Designing a nanobody against a response regulator receiver protein

The target, from Desulfotignum: MKIILVDDETKFINMLARRLSLRGLDADVAYSGEQALEKAAQTRYDIAVLDMKMPGMSGLALKNKLLKKLPDIKFIFVTGHGGVDKNGNSDLSEEIFLAKPLNIDTLIDTIQQQIHPHK

The starting nanobody: QVQLQESGGGLVQPGGSLRLSCIASGRNLIPYAMGWFRQVPGKERTFVSGIEWESGSTYYVNSVKGRFTISRDRAKNTVYLQMNSLKPEDTAVYYCAADYYNGNENYWGQGTQVTVSS

Folding the sequences together gives this model.
């Protein structure tokens, strides 16, 4: 299983990758949507963890572009308060959202549920 | 500053056992997690095993499950890796790693060589 973490907050996303690594979860980091797309051209990812608000390319725009390259990829969105669910967008109604500040245990459980949905 | 000191490496025959230890020293910091990575020359470090410091939950790469056991002694700030049924592909430098909430990167030990050879 391969994970990509996408967030323009470099210190935060590097810390997140570090904490995942000590639980045996192999994650690449990308600091922009464009960097994420470059990495996705070279590596098959099973899960993308996307920050919803990033300069230049939003998490939603990035999701749509990633799906063109990796049709089976699954998404977990990370959002600040005032979240995306208020928009009522049907493309997002089935997506998983986690609030900042992010609970690492909640993220890991969510990742495991994407792989083993009966747990 | 946190310093990590590994010990317990050495040369063993296939099927043998080694026990690695890593002692964390420094100011009264409690890690989030500690664990072991290994590296062969010319390749990146790879995950072997990890343990969450408070809960004691353990994690293993598939190739070592059932053969390696990670444990910790919270009073001694020490993590252990019991390595049984060693194989030649386990040959590597083993690094202790620690994650602290306020750190920018993992803390790393200097490594201890494990060689499995007949």
């Amino acid at each position: 299983m391969k994970i990509i973490l996408v967030d323009d907050e470099t210190k935060f996303i590097n810390m997140l990758a570090r904490r995942l690594s000590l639980r045996g979860l192999d994650a690449d980091v990308a600091y922009s949507g464009e960097q994420a797309l470059e990495k996705a051209a070279q590596t098959r990812y099973d899960i993308a963890v996307l920050d919803m608000k990033m300069p230049g390319m939003s998490g939603l725009a990035l999701k749509n572009k990633l799906l063109k390259k990796l049709p089976d990829i699954k998404f977990i969105f990370v959002t600040g308060h005032g979240g995306v669910d208020k928009n009522g967008n049907s493309d997002l109604s089935e997506e998983i959202f986690l609030a900042k500040p992010l609970n690492i245990d909640t993220l890991i459980d969510t990742i495991q549920q994407q792989i083993h949905p009966h747990k | 500053q946190v310093q990590l000191q590994e010990s317990g490496g050495g040369l063993v025959q296939p099927g043998g056992s080694l026990r690695l230890s890593c002692i964390a020293s420094g100011r009264n910091l409690i890690p989030y997690a500690m664990g072991w990575f290994r590296q062969v020359p010319g390749k990146e470090r790879t995950f072997v095993s990890g343990i969450e410091w408070e809960s004691g939950s353990t994690y293993y790469v598939n190739s070592v499950k059932g053969r390696f056991t990670i444990s910790r002694d919270r009073a001694k700030n020490t993590v252990y890796l019991q390595m049984n049924s060693l194989k030649p592909e386990d040959t590597a430098v083993y690094y202790c790693a620690a994650d602290y909430y306020n750190g920018n990167e993992n803390y790393w030990g200097q490594g201890t060589q494990v060689t499995v050879s007949s």

The site centred on a target helix bearing Arg18, Arg19, Ser21, Leu22 and Arg23, with Gly24 in the following loop and Ile104 nearby. It thus combined positive charge with a hydrophobic leucine. The binder met it with all three CDR loops and the framework residues Phe37 and Phe47. Residues are numbered sequentially along each chain, not by an antibody scheme. Every structure and binding outcome here was predicted by computation, and none came from an assay.

Design 1. Binder asparagine 104, in CDR3 and grazing target Lys11 and Arg18, was changed to aspartate. The mutation gave a predicted affinity that was essentially conserved, and the starting nanobody remained the running best. Aspartate made a backbone hydrogen bond to Arg18, but its charge found no salt bridge, which may explain the lack of gain.

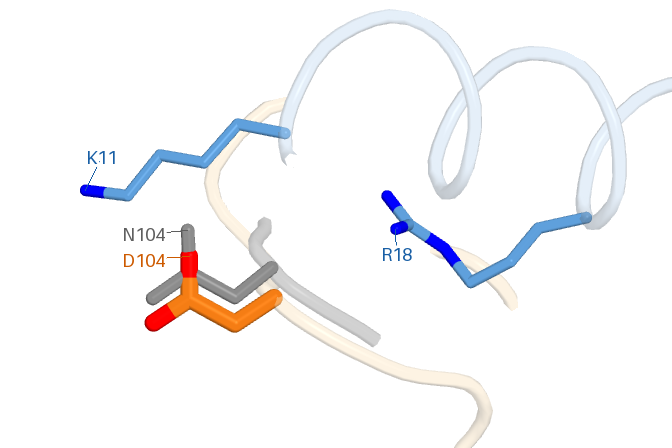
Asparagine 104 to aspartate beside target Lys11 and Arg18, with the old side chain gray, the new one orange and target residues blue. Throughout, dashed lines are the polar contacts of just the one model drawn; only those that persist from model to model count as bonds in the text.

Design 2. Tyrosine 32 to phenylalanine, in CDR1, came with glutamate 52 to aspartate, in CDR2. The tyrosine had packed on target Arg19, Arg23 and Ile104, while the glutamate had lain against Arg23 and formed a salt bridge with it. The pair is worth a look because it hardly moved predicted binding; it was not kept. Both new residues stopped packing on Arg23, but the salt bridge and other packing survived, apparently enough to hold the interface.

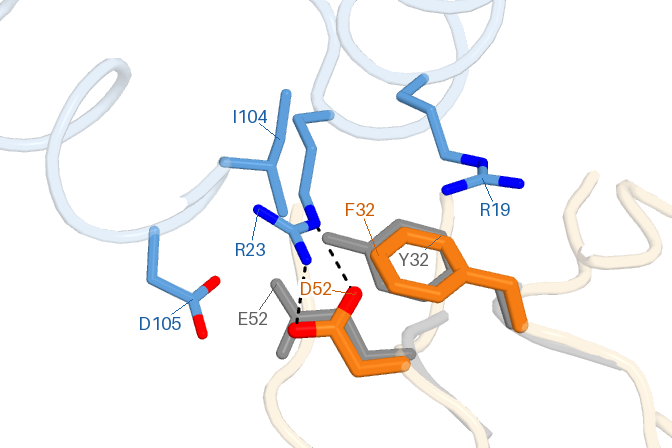
Tyrosine 32 to phenylalanine and glutamate 52 to aspartate, with target Arg19, Arg23, Ile104 and Asp105.

Design 3. CDR3 received glutamate 105 to arginine and asparagine 106 to leucine. The glutamate had brushed target Arg18, and the asparagine had rested against it. Against the running best, the predicted advantage went to the variant, which took its place. The pose shifted: Leu106 packed on target Met15, Arg18 and Arg19, and binder Phe37 and Trp108 also settled against Arg18. Arg105 only grazed Met15. Leucine plausibly suited the methionine and the arginines' hydrocarbon stems, although neither mutation was tested alone.

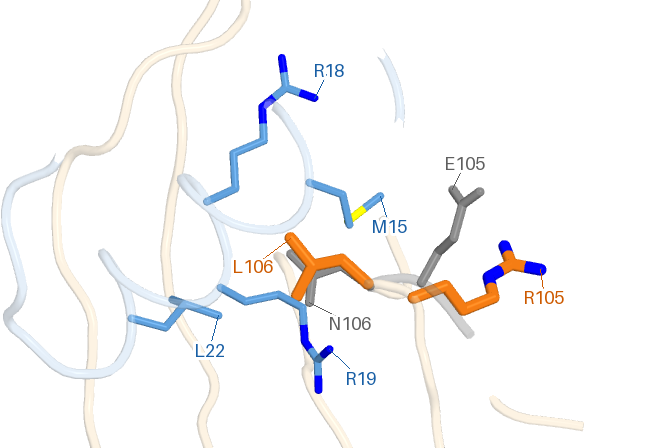
Asparagine 106 to leucine and glutamate 105 to arginine, with target Met15, Arg18, Arg19 and Leu22, the old binder overlaid on the new pose.

Design 4. Tyrosine 32 to arginine, glycine 50 to arginine and leucine 106 to phenylalanine were combined. Tyr32 had lain against target Arg23, Gly50 in CDR2 had skimmed Leu22, and Leu106 had covered Met15, Arg18 and Arg19. These mutations strongly disfavored predicted binding and were dropped. No reliable pose emerged. Added positive charge facing an arginine-rich helix was one possible cause, and crowding another.

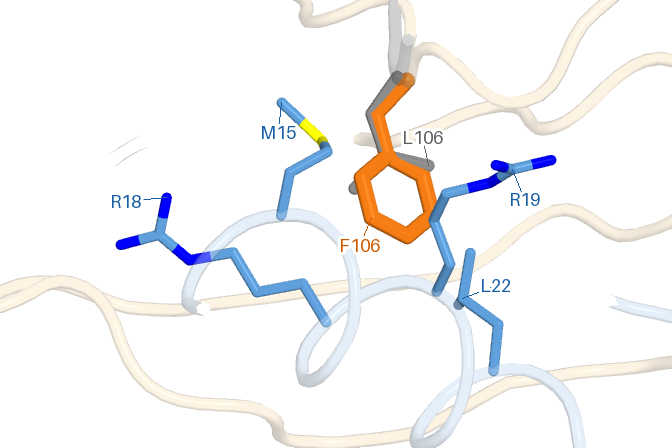
Leucine 106 to phenylalanine on the earlier pose, with target Met15, Arg18, Arg19 and Leu22.

Design 5. Aspartate 99 to glutamate accompanied leucine 106 to tryptophan, both in CDR3. Asp99 had been salt-bridged to target Arg19, which Leu106 also touched, along with Met15 and Arg18. The modelled affinity was severely compromised, and the running best stood. The binder could not be placed with confidence. Charge was unchanged, so the greater size of either side chain may have been responsible.

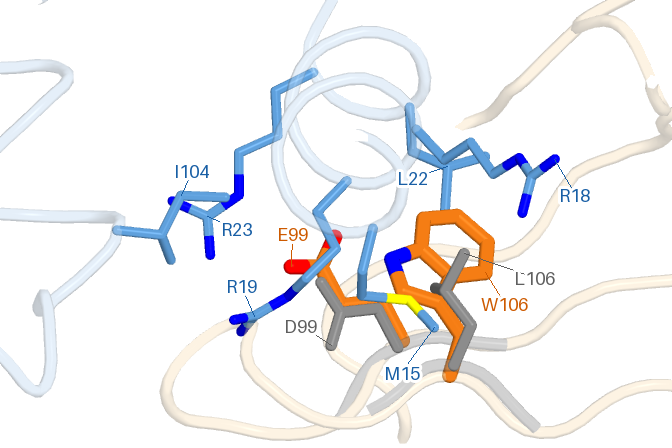
Leucine 106 to tryptophan and aspartate 99 to glutamate on the earlier pose, with target Met15, Arg18, Arg19, Leu22 and Arg23.

Design 6. The mutations were tyrosine 32 to phenylalanine, glycine 50 to alanine and asparagine 104 to phenylalanine. Tyr32 had leaned on target Arg23, while Gly50 and Asn104 had only grazed Leu22 and Arg19, respectively. The set is instructive because it impaired predicted binding; it was discarded. In a shifted pose, Phe32 packed on Arg19 and Ala50 on Leu22, while Phe104 brushed Arg18. Binder Phe37 left Arg18, and binder Glu44 approached the like-charged target Asp26. These changes may have outweighed the new packing.

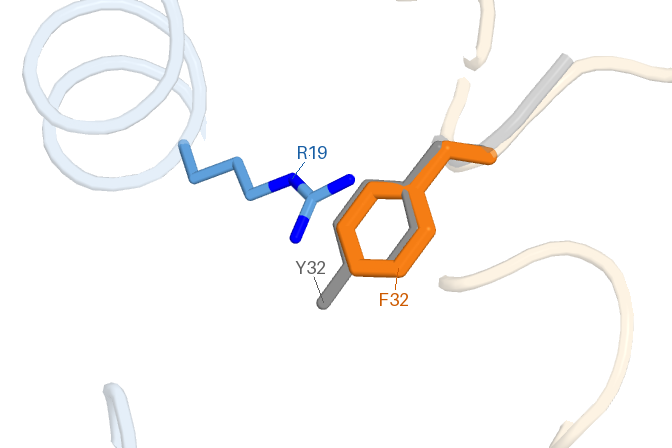
Tyrosine 32 to phenylalanine beside target Arg19, the old binder overlaid on the new pose.

Design 7. Glycine 35, in CDR1 and in faint contact with target Leu22, became valine. In predicted binding, the running best held a large advantage and stayed. No dependable pose was found. This lone mutation suggested that a branched side chain here either crowded Leu22 or disturbed the nanobody's own structure.

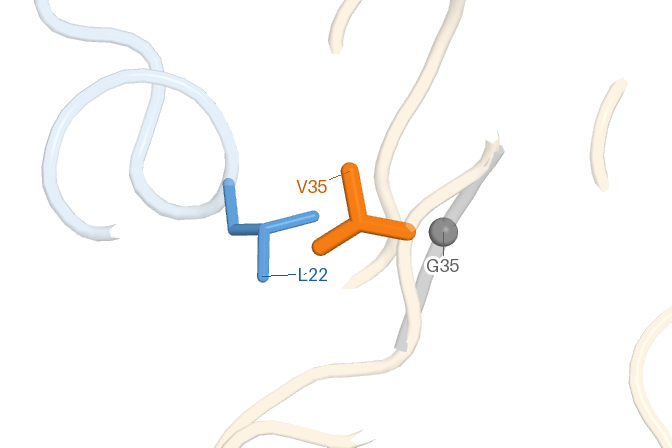
Glycine 35 to valine on the earlier pose, beside target Leu22.

Design 8. Glycine 35 to proline joined aspartate 99 to glutamate and leucine 106 to phenylalanine. The old residues had, in turn, skimmed target Leu22, paired with Arg19, and packed on Met15, Arg18 and Arg19. The combination heavily disfavored modelled binding and was set aside. The pose was uncertain. Proline restricts the backbone and the other mutations added bulk, so any of them could have contributed.

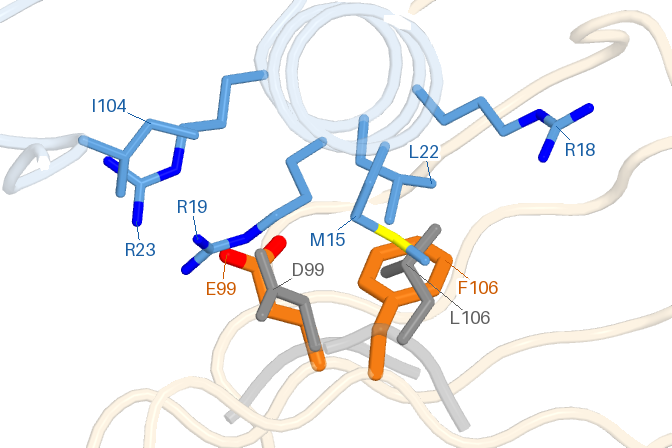
Leucine 106 to phenylalanine and aspartate 99 to glutamate on the earlier pose, with target Met15, Arg18, Arg19, Leu22 and Arg23.

Design 9. CDR3 received tyrosine 101 to serine and leucine 106 to asparagine, the starting residue. Tyr101 had scarcely reached target Asp105, whereas Leu106 had spanned Met15, Arg18 and Arg19. Predicted affinity was badly compromised, and neither mutation was kept. The pose moved, Asn106 packed only on Arg18, and Ser101 brushed Arg19. This was consistent with a need for leucine's hydrophobic contact, though losing the tyrosine may also have mattered.

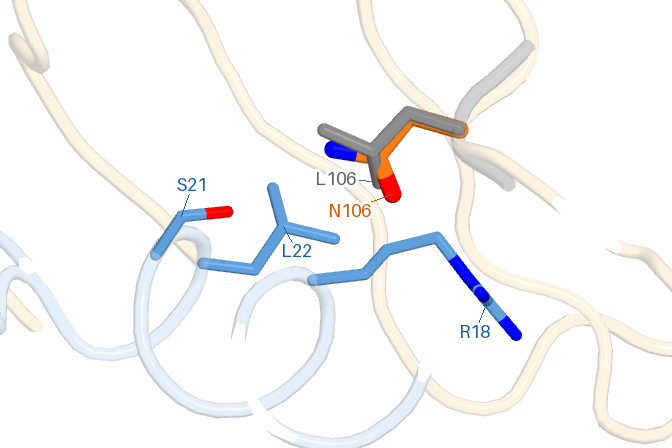
Leucine 106 to asparagine, with target Arg18, Ser21 and Leu22, the old binder overlaid on the new pose.

Design 10. Tyrosine 32, which had rested on target Arg23, was changed to threonine. The mutation deserves attention because it improved predicted binding, giving a new running best. Thr32 hydrogen-bonded to Arg23, and neighboring binder Ala33 now packed on that arginine too. A short side chain with a hydroxyl apparently served better here than an aromatic ring, and the gain belonged to this mutation alone.

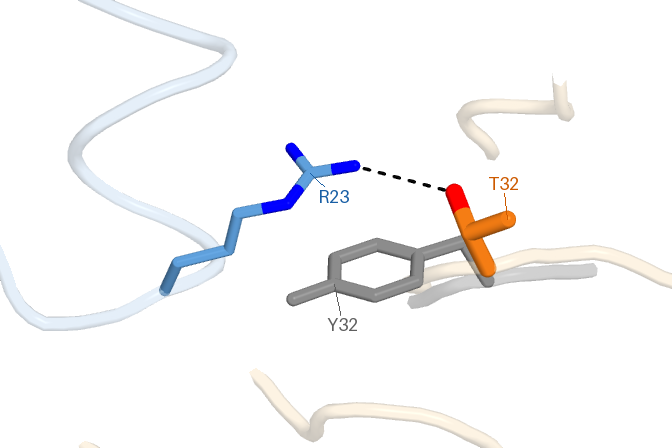
Tyrosine 32 to threonine beside target Arg23.

Design 11. Isoleucine 30 to threonine and proline 31 to isoleucine, in CDR1, came with tyrosine 59 to histidine, in CDR2. Only Tyr59 had made steady contact, lying against target Arg23 and Gly24. The predicted advantage went to the variant, which became the running best. His59 kept that packing and added a hydrogen bond to the Arg23 backbone, although binder Glu44 lost a salt bridge to Arg18. The new bond was a plausible cause, but Thr30 and Ile31, still without steady contact, could have helped by reshaping their loop.

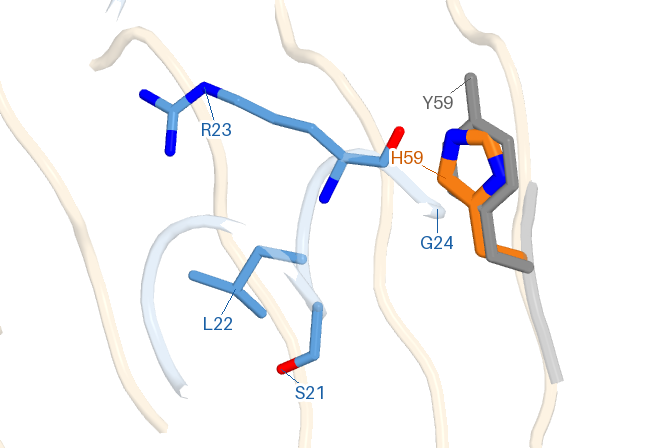
Tyrosine 59 to histidine, with target Ser21, Leu22, Arg23 and Gly24.

Design 12. CDR3 received asparagine 102 to threonine, asparagine 104 to threonine and arginine 105 to lysine. All had been marginal: Asn102 near target Asn103, Asn104 near Arg19, and Arg105 near Met15 and Arg19. Together the mutations greatly disfavored predicted binding and were rejected. Thr102 had no steady contact, and Thr104 and Lys105 just reached Arg18. The pose shifted, breaking the bond from binder Thr32 to Arg23 and taking Phe37 off Arg18. Even peripheral residues, it seemed, could influence how the binder sat.

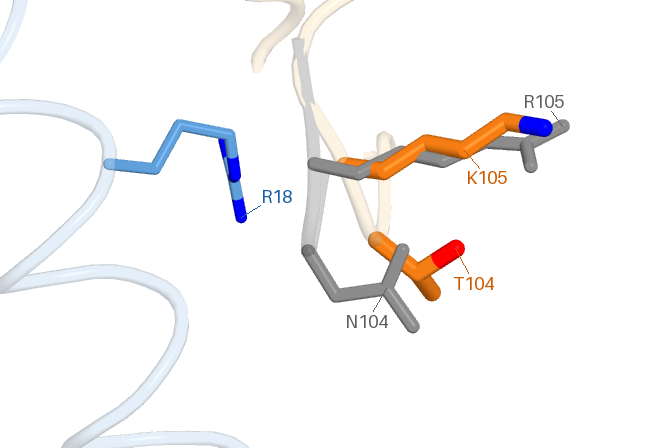
Arginine 105 to lysine and asparagine 104 to threonine beside target Arg18, the old binder overlaid on the new pose.

Design 13. Binder asparagine 104, which had grazed target Arg19, became serine. Computed affinity was roughly conserved, so the running best was unchanged. Serine touched Arg19 just as lightly. As with aspartate in design 1, this position appeared to tolerate another small polar residue.

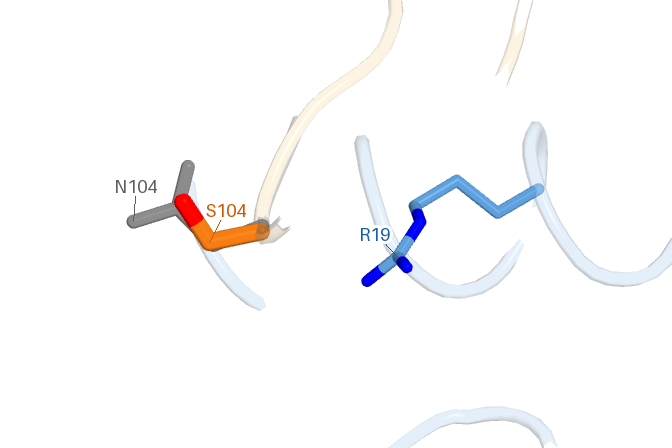
Asparagine 104 to serine beside target Arg19.

Design 14. Glutamate 52 to isoleucine, histidine 59 to glutamine and aspartate 99 to glutamine were made together. All the old residues had touched target Arg23, with His59 bonding to its backbone and Asp99 forming salt bridges to it and Arg19. The set merits a look because it sharply impaired predicted binding; it was not retained. No trustworthy pose remained. Removing acidic residues opposite the arginines was a likely cause, though inseparable from the loss of histidine.

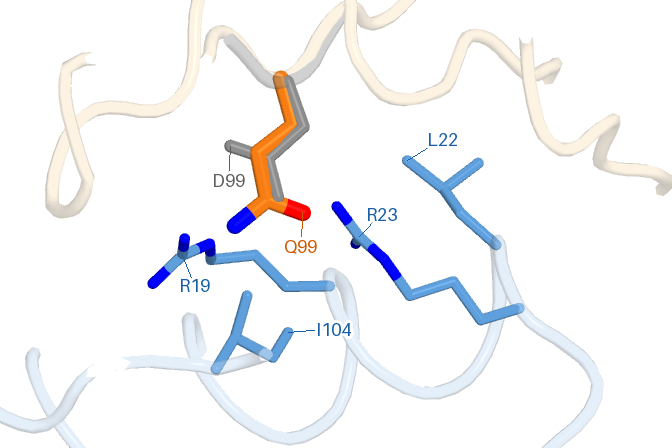
Aspartate 99 to glutamine on the earlier pose, with target Arg19, Leu22, Arg23 and Ile104.

Design 15. Alanine 33, in CDR1 and packed on target Leu22, was changed to leucine. The predicted advantage lay with the running best, which stayed. Leu33 contacted both Leu22 and Arg23, but Arg23 lost its hydrogen bonds with binder Thr32 and His59 and its packing with Glu52. The larger side chain probably displaced the arginine from its partners.

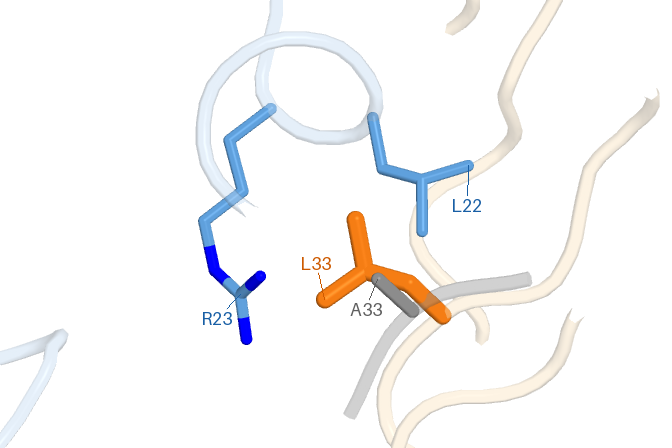
Alanine 33 to leucine, with target Leu22 and Arg23.

Design 16. Alanine 33 to isoleucine was paired with glutamate 52 to leucine. The old residues had lain against target Leu22 and Arg23, respectively. The pair strongly disfavored modelled binding and was dropped. Both new side chains packed on Arg23, and Ile33 also on Leu22, but the hydrogen bonds from binder Thr32 and His59 disappeared again. Bulk at position 33 probably contributed, perhaps compounded by the lost negative charge.

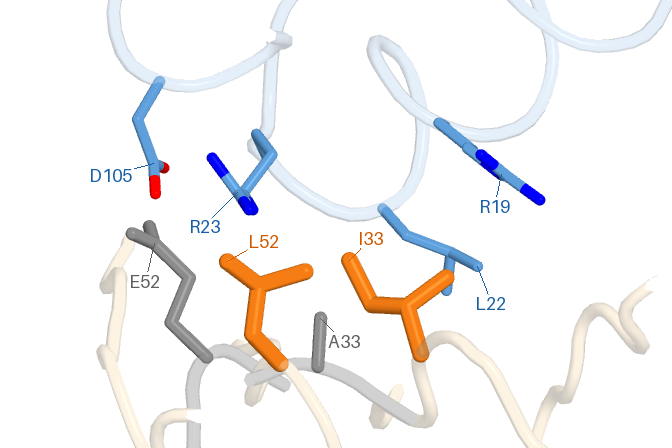
Alanine 33 to isoleucine and glutamate 52 to leucine, with target Arg19, Leu22, Arg23 and Asp105.

Design 17. Glycine 50 to glutamate came with leucine 106 to phenylalanine. Gly50 had skimmed target Leu22, and Leu106 had packed on Met15, Arg18, Arg19 and Leu22. Predicted affinity was severely compromised, and the running best stood. The pose could not be established. A charge beside Leu22 or an oversized ring could each have been to blame.

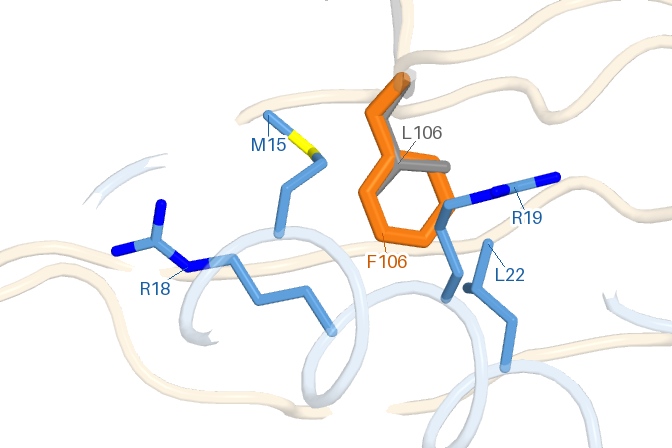
Leucine 106 to phenylalanine on the earlier pose, with target Met15, Arg18, Arg19 and Leu22.

The best overall was design 11, with a confidently modelled interface and far better predicted binding than the start. It carried Thr30, Ile31, Thr32, His59, Arg105 and Leu106.

Its sequence: QVQLQESGGGLVQPGGSLRLSCIASGRNLTITAMGWFRQVPGKERTFVSGIEWESGSTHYVNSVKGRFTISRDRAKNTVYLQMNSLKPEDTAVYYCAADYYNGNRLYWGQGTQVTVSS

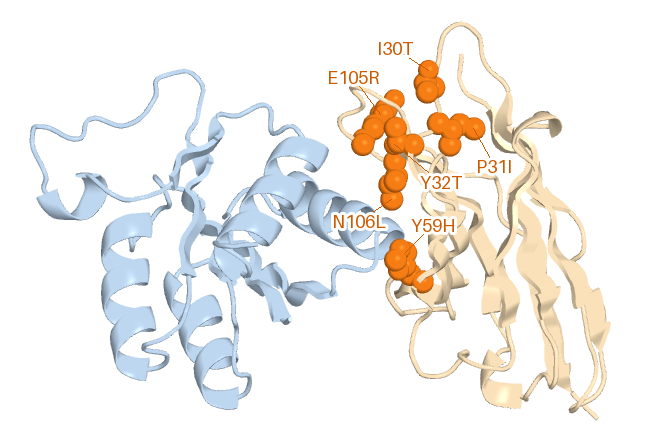
The final complex, with the target pale blue, the binder pale orange and side chains that differ from the start as orange spheres.

The predictions favored polar partners for the target's arginines. Binder Asp99 supplied salt bridges to Arg19 and Arg23, the Gly103 backbone bonded to Arg19, and Thr32 and His59 hydrogen-bonded to Arg23, with Glu52 alongside. They also favored hydrophobic cover of moderate size: binder Leu106 across target Met15, Arg18, Arg19 and Leu22, supported by Phe37 and Trp108 on Arg18 and by Ala33, Phe37 and Phe47 around Leu22.

The clearest thing to avoid was bulk at binder positions 33 and 35, where single mutations lowered predicted binding. Designs that enlarged Gly50, replaced Asp99 or put an aromatic ring at 106 also fared poorly, though always with other mutations present. Overall, the predictions favored small residues facing target Leu22, a leucine at binder position 106, and an intact polar network around target Arg23.